Our target is a DUF3194 domain-containing protein from Bacillaceae, possibly just one domain of it: MVDEQLIRYAAPELYQRMMETFSAFHIHPYEVQATLLKKESGYDVTIRFSSNFSQVVTAHFSYEQASHPDEEVNRFFENAANQCRSVLMAEYYKMIKP

We start from this 68-residue minibinder: MSRIEEMREDLREAIKEGDEIAMYSMLSAFVNNGFSPEEKEQAKKIFIDIAKELGKEELLEKFKPLLQ

Here is the predicted structure of the unmutated complex.
């Protein structure tokens, strides 16, 4: 079994691209948990967010994409940030609705 | 700077701006996402202290589910 690793340390270029994208959506580093599993052909990336980190999005990127993030990587992070924002808004409105 | 101290300044700005989604986002991350009991209680205290400091005590009732 290959251990899950924090993307920040295992794939710093991916992490930087993620945080640039999430910052544009006003999502702070402590609001997400981003990890990866190293596979034969690349990384399985997992981003967890919202209450209890219960929301999960995943993607697979080649080692080349991890070192030189491309448009597929950008789109994944943008979609993840959008989903994160939407879920948090829904959670907030649920919390305050009697 | 620790993440709780980063959160303090971000939260102050959100409360000044009245950005309740941002307030929820930041506070719920500490309260609901497996941070230490110490960090969780610090985040709650920070929210309460800033709300009182800025005269926004109505937020304490609105956010009561996260503050207990």
């Amino acid at each position: 079994m290959v251990d899950e690793q924090l993307i920040r340390y295992a794939a710093p270029e991916l992490y930087q691209r993620m945080m640039e994208t999430f910052s544009a959506f006003h999502i702070h580093p402590y609001e997400v948990q981003a990890t990866l599993l190293k596979k034969e052909s690349g990384y399985d990336v997992t981003i967890r967010f919202s209450s209890n980190f219960s929301q999960v999005v995943t993607a697979h990127f080649s080692y080349e994409q991890a070192s030189h993030p491309d448009e597929e990587v950008n789109r994944f992070f943008e979609n993840a940030a959008n989903q994160c924002r939407s879920v948090l808004m829904a959670e907030y409105y649920k919390m305050i609705k009697p | 700077m620790s993440r709780i101290e980063e959160m303090r300044e971000d939260l102050r700005e959100a409360i000044k701006e009245g950005d309740e989604i941002a307030m929820y986002s930041m506070l719920s991350a500490f309260v609901n996402n497996g941070f230490s009991p110490e960090e969780k209680e610090q985040a709650k205290k920070i929210f309460i202290d800033i709300a009182k400091e800025l005269g926004k005590e109505e937020l304490l009732e609105k956010f009561k589910p996260l503050l207990q």

On the target, Leu88, Met89, Tyr92 and Met95 form a hydrophobic helical face, flanked by Arg85 and Glu91. A more polar region holds His26, His28, Tyr30 and Glu31, beside a loop running from Ser50 to Phe53. The binder lays its second helix across this site, supported by its first and fourth.

All the structures and binding effects here come from computation, not from measurement. Each variant is compared with the best design so far, the parent sequence, and its changes are kept only if it improves on that parent.

We begin with phenylalanine in place of Met7, proline in place of Ile21 and tyrosine in place of Asn33. Met7 touches target Tyr30, Ile21 meets the hydrophobic face, and Asn33 hydrogen-bonds to the backbone of target Ser50 and Asn52. The combination is computed to be unfavorable. Those backbone bonds disappear, the phenylalanine only grazes Tyr30, and the proline reaches only target Met89. Any of these losses could be responsible.

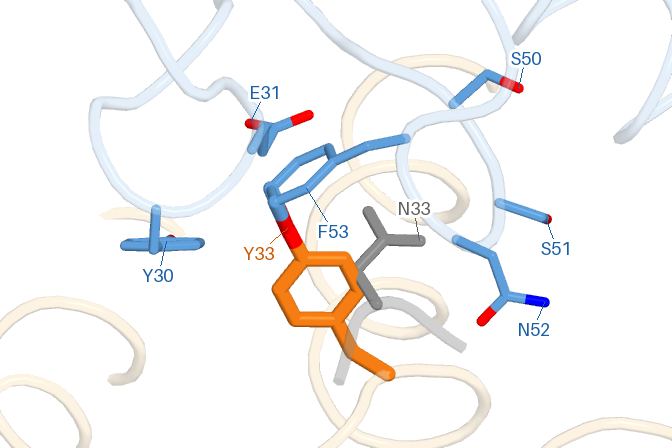
Tyrosine (orange) in place of Asn33 (gray), with target residues including Ser50, Asn52 and Phe53 in blue. Dashes in these pictures mark polar contacts in a single prediction; the text counts only contacts that most of the models share.

Next come phenylalanine in place of Tyr24 and serine in place of the loop-binding Asn33. Tyr24 lies against target Leu88, Tyr92 and Met95 and hydrogen-bonds to Glu91. By the model, this variant is far less likely to bind. Phenylalanine keeps the ring contacts without the hydrogen bond, and serine makes no lasting contact, so lost polar interactions at either position may be the cause.

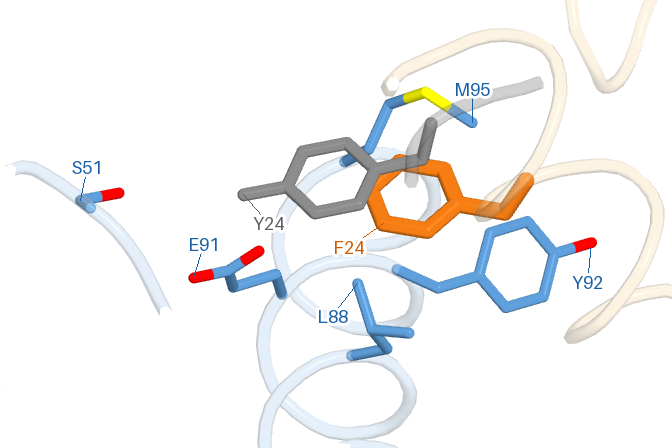
Phenylalanine in place of Tyr24, with target Leu88, Glu91, Tyr92 and Met95.

Now take isoleucine in place of Tyr24 alone, at that same spot beside target Glu91. The change is computed to be strongly unfavorable. Isoleucine touches target Leu88, Met89 and Tyr92 but misses Glu91 and Met95, and the binder shifts. A short, branched side chain probably cannot span the surface that tyrosine covers.

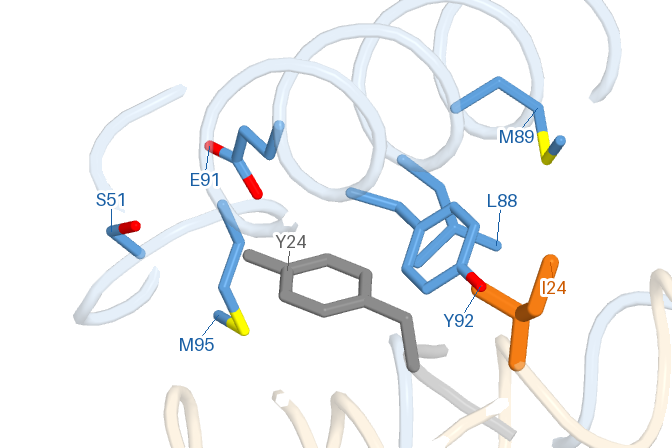
Isoleucine in place of Tyr24, with target Leu88, Met89, Glu91 and Tyr92.

On the first helix, we have asparagine in place of Asp10, which touches and hydrogen-bonds to target His28. This is computed to be favorable, and it enters the parent sequence. Asparagine stays against His28 and bonds to target Tyr30, while binder Asp19 gains a salt bridge to target Arg85. Either new interaction may contribute.

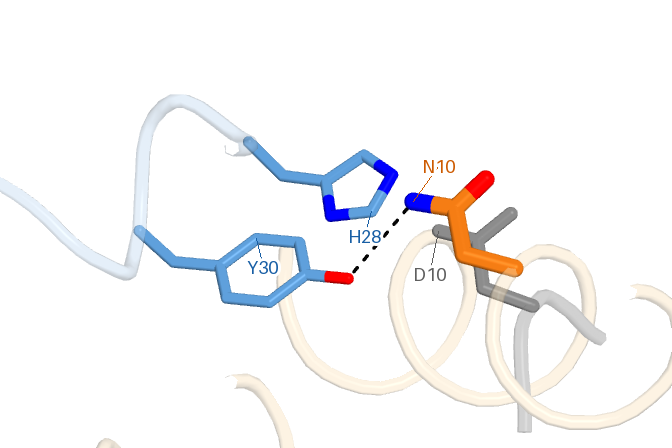
Asparagine in place of Asp10, with target His28 and Tyr30.

The next variant has leucine in place of Glu20, leucine in place of Ile21 and aspartate in place of Ala22. Glu20 hydrogen-bonds to target Tyr92, Ile21 touches target Arg85, Met89, Tyr92 and Tyr93, and Ala22 just brushes Arg85. The model makes this variant more likely to bind, so all three changes carry forward. Leu20 rests on Tyr92, and Leu21 on target Arg85, Leu88 and Met89. Asp22 hydrogen-bonds to target His28, though near the like charge of target Glu31. Together, the new contacts seem to outweigh that repulsion and the loss of Asp19's salt bridge.

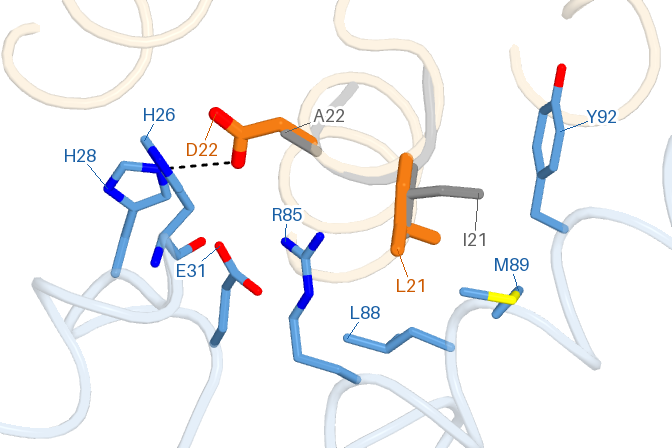
Leucine in place of Ile21 and aspartate in place of Ala22, with target His28, Glu31, Arg85 and Leu88.

Then we have valine in place of that Leu21, and glycine in place of Ser25, which hydrogen-bonds to target Glu31 and touches Leu88. The pair is computed to be favorable and joins the parent sequence. Valine keeps leucine's partners, while glycine hardly meets the target. Asp19 regains its salt bridge, and Asp22 now touches target His26. Smaller side chains may let the helix settle better, even at the price of a hydrogen bond.

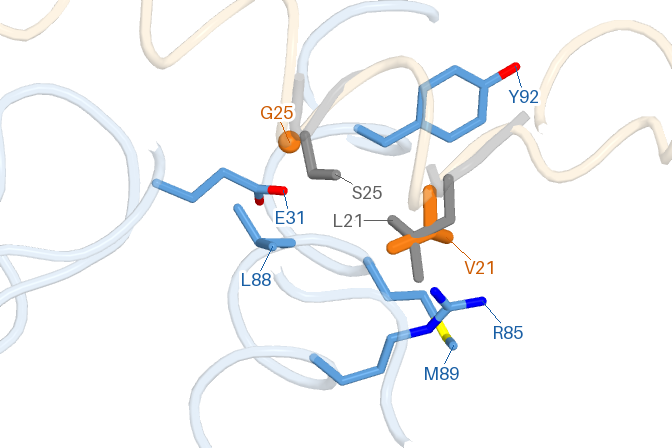
Valine in place of Leu21 and glycine in place of Ser25, with target Glu31, Arg85, Leu88 and Met89.

What about aspartate back in place of Asn10, which by now hydrogen-bonds to both target His28 and Tyr30? The change is computed to be about neutral, and asparagine stays. Aspartate makes the same bonds here, suggesting that the bonding matters more than the charge.

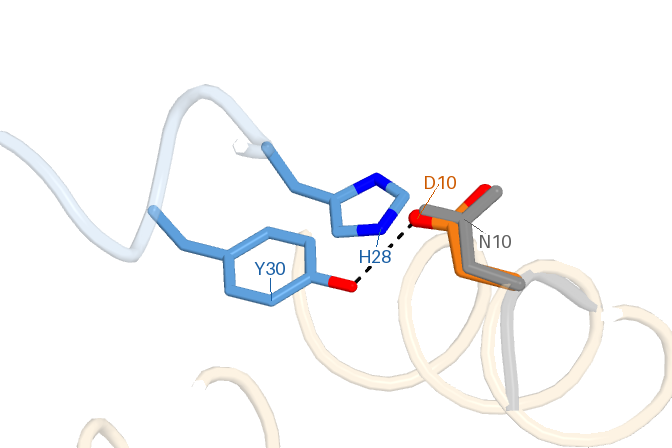
Aspartate in place of Asn10, with target His28 and Tyr30.

Consider alanine in place of Met26, which lies against target His28 and Tyr30. Binding becomes much less likely, by the model. Alanine only skims target Tyr30 and Glu31. Methionine's long, flexible side chain probably fills space that contacts gained elsewhere cannot make up for.

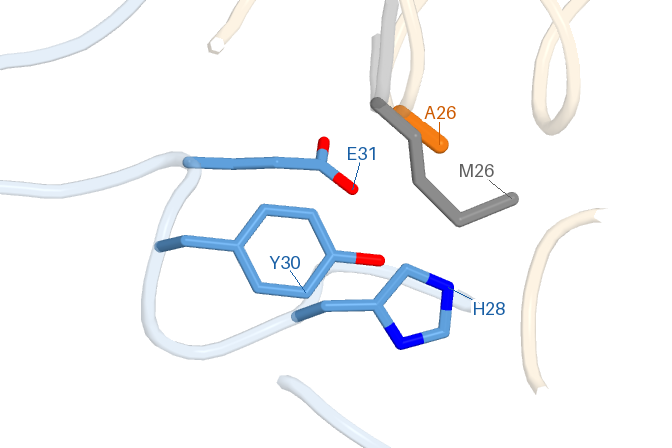
Alanine in place of Met26, with target His28, Tyr30 and Glu31.

Next are lysine in place of Val21 and alanine in place of Asp22. The valine touches target Arg85, Leu88 and Met89, and the aspartate engages target His26 and His28. This pair is computed to be highly unfavorable. Lysine gains a salt bridge to target Glu31 and a bond to the His26 backbone, but alanine cannot bond to His28. Binder Asp19 also loses its salt bridge, and Asn10 its bond to target Tyr30. The new interactions apparently fail to repay those lost.

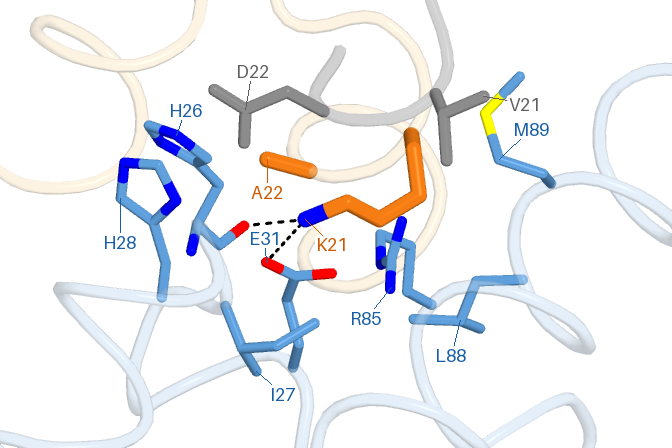
Lysine in place of Val21 and alanine in place of Asp22, with target His26, His28, Glu31 and Arg85.

Further along the helix comes tyrosine in place of Ala29, which sits against target Glu31. By the model, the result is far less likely to bind. Tyrosine reaches target Tyr30 and Phe53 and bonds to the Tyr30 backbone, but binder Asn32 and Asn33 lose their bonds to target Ser51 and Ser50. Its bulk may push those neighbors out of position.

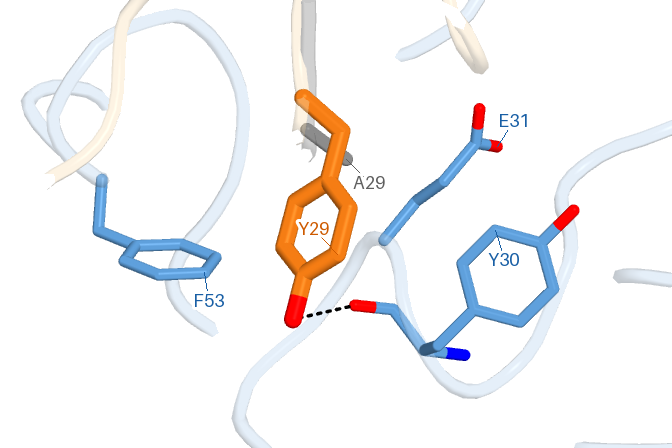
Tyrosine in place of Ala29, with target Tyr30, Glu31 and Phe53.

Now we have glutamine in place of Asp22, the partner of target His26 and His28, and arginine in place of Gly25, which lightly brushes target Glu31 and Leu88. The computed effect is very unfavorable. Arginine forms a salt bridge with Glu31, yet glutamine scarcely reaches His28, and binder Asp19 and Val21 both let go of target Arg85. Crowding at position 25, the lost histidine bond, or both could explain it.

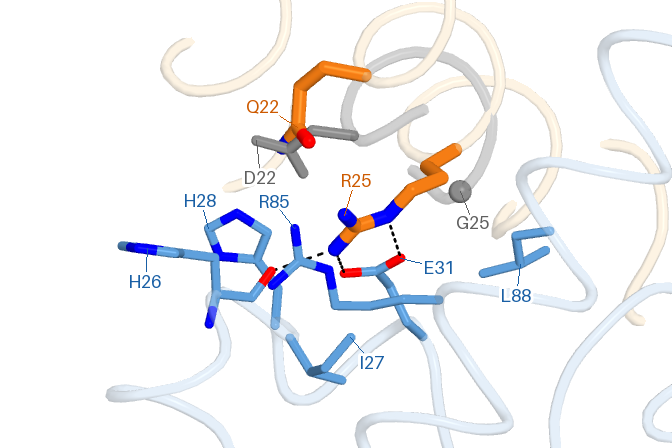
Arginine in place of Gly25 and glutamine in place of Asp22, with target His26, His28 and Glu31.

Another variant puts proline in place of Val21, beside target Arg85, Leu88 and Met89, and alanine in place of Met26, beside target His28 and Tyr30. It is less likely to bind, by the model. Proline loses Leu88, and alanine keeps only Tyr30. Reduced packing is a plausible cause, though the contacts do not clearly explain why the penalty is milder than for alanine alone.

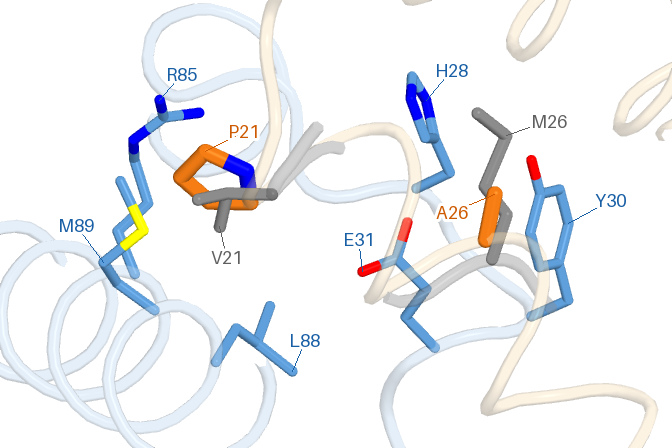
Proline in place of Val21 and alanine in place of Met26, with target His28, Tyr30, Arg85 and Leu88.

We turn to methionine in place of Ala29, leucine in place of Phe35 and serine in place of Phe63. Ala29 touches target Glu31, Phe35 meets target Tyr30, and Phe63 covers target Tyr92 and Met95. These changes are computed to be strongly unfavorable. The binder can no longer be placed reliably, so crowding at position 29 and lost aromatic packing remain guesses.

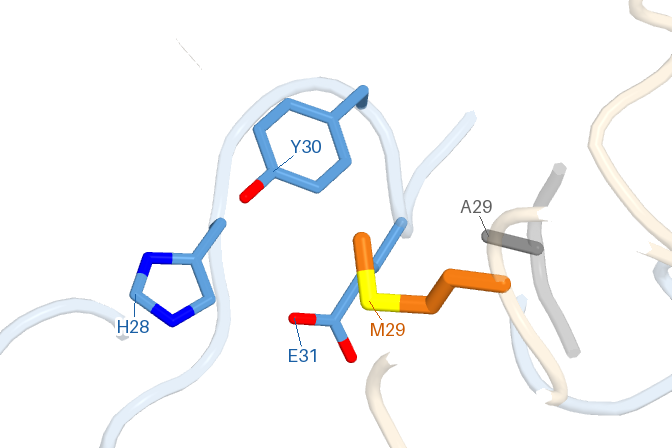
Methionine in place of Ala29, overlaid on the parent's pose, with target His28, Tyr30 and Glu31.

Methionine in place of Ala29 also appears with valine in place of Glu6 and phenylalanine in place of Asn32. In the parent sequence, Ala29 meets target Glu31, Glu6 grazes target Tyr30, and Asn32 hydrogen-bonds to target Ser51. The model finds binding far less likely. Again the binder's position is uncertain. The shared methionine suggests limited room at position 29, but neither variant isolates it.

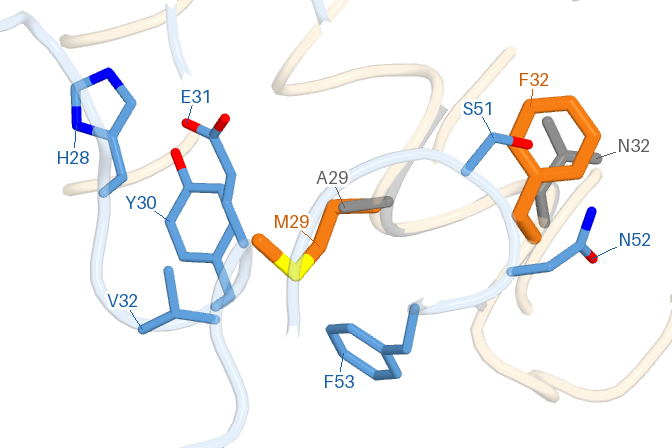
Methionine in place of Ala29 and phenylalanine in place of Asn32, overlaid on the parent's pose, with target Glu31, Ser51 and Phe53.

What of glutamate in place of Asp22, which touches target His26 and bonds to His28? By the model, binding is about equally likely, so aspartate remains. Glutamate keeps both interactions and no longer sits close to target Glu31. Either acid seems able to serve the histidines.

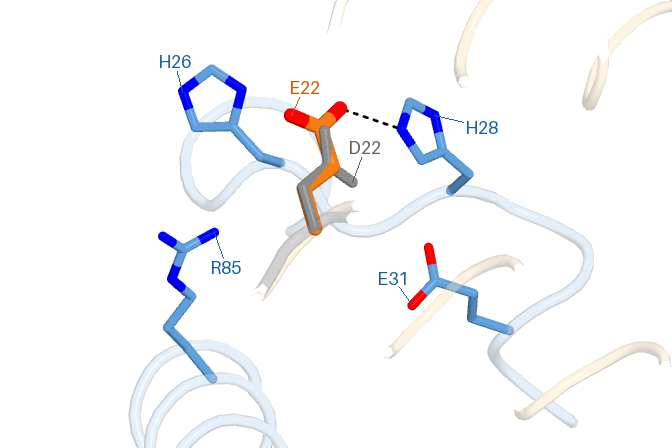
Glutamate in place of Asp22, with target His26, His28 and Glu31.

Next we have valine in place of Asn10, leucine in place of Val21 and lysine in place of Asn33. Asn10 bonds to target His28 and Tyr30, Val21 touches target Arg85, Leu88 and Met89, and Asn33 bonds to the target loop's backbone. The set is computed to be very unfavorable. Leucine keeps the same partners, but valine makes neither of Asn10's bonds, and lysine trades the backbone of target Asn52 for that of Glu31. With Asp19's salt bridge and Asn32's bond also gone, disrupted polar contacts are a likely cause.

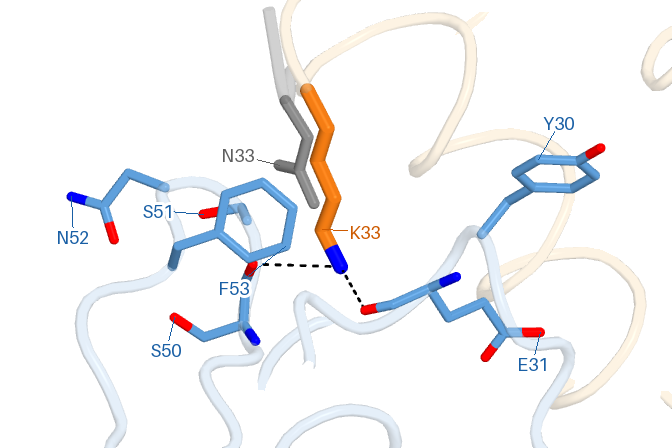
Lysine in place of Asn33, with target Glu31, Ser50, Asn52 and Phe53.

Now take tyrosine in place of Asp22, methionine in place of Tyr24 and leucine in place of Met26. Asp22 and Met26 both meet target His28, while Tyr24 spans the hydrophobic face and bonds to target Glu91. This variant is much less likely to bind, by the model. The binder shifts, with tyrosine touching only target His26, methionine only target Tyr92 and Met95, and leucine nothing consistently. It appears to lose much of its hold around target His28 and Tyr30, though no single change can be blamed.

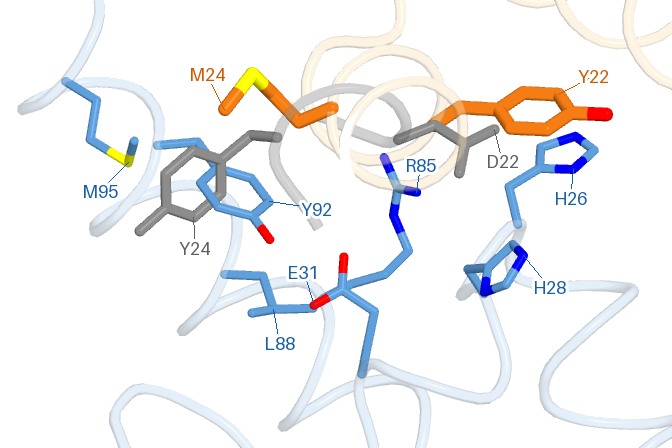
Methionine in place of Tyr24 and tyrosine in place of Asp22, with target His26, His28, Tyr92 and Met95.

The best design overall therefore carries Asn10, Leu20, Val21, Asp22 and Gly25. By the model, it is far more likely to bind than the starting design, and its interface is predicted with confidence.

Here is its sequence: MSRIEEMRENLREAIKEGDLVDMYGMLSAFVNNGFSPEEKEQAKKIFIDIAKELGKEELLEKFKPLLQ

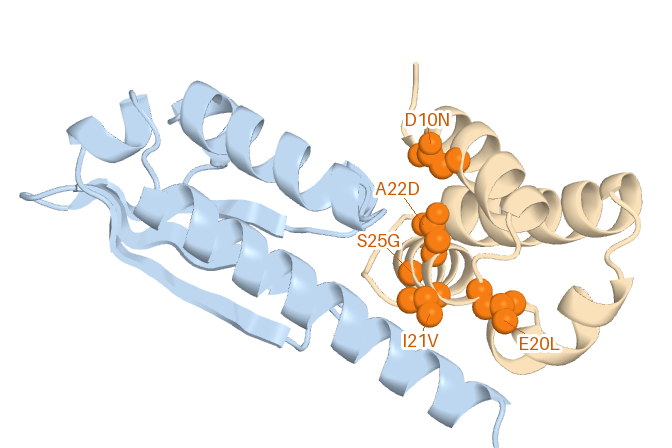
The final complex, with the target pale blue, the binder pale orange and side chains that differ from the start as orange spheres.

So what does this target want from a binder? The predictions favor tyrosine at position 24, covering the hydrophobic face while bonding to target Glu91, and methionine at 26, against target His28 and Tyr30. Single changes support both. Leucine at 20, valine at 21 and phenylalanine at 63 extend the nonpolar contact, although their separate contributions are untested.

Around that core, the predictions favor hydrogen-bonding side chains: asparagine or, in the final setting, aspartate at 10, either acid at 22, and asparagines at 32 and 33 for the target's loop. They also favor small residues where the helix seems to run close to target Glu31, with alanine at 29 and, on less direct evidence, glycine at 25. They argue against trimming the large side chains at 24 and 26, and against adding bulky or positively charged residues that win new contacts while costing their neighbors established ones.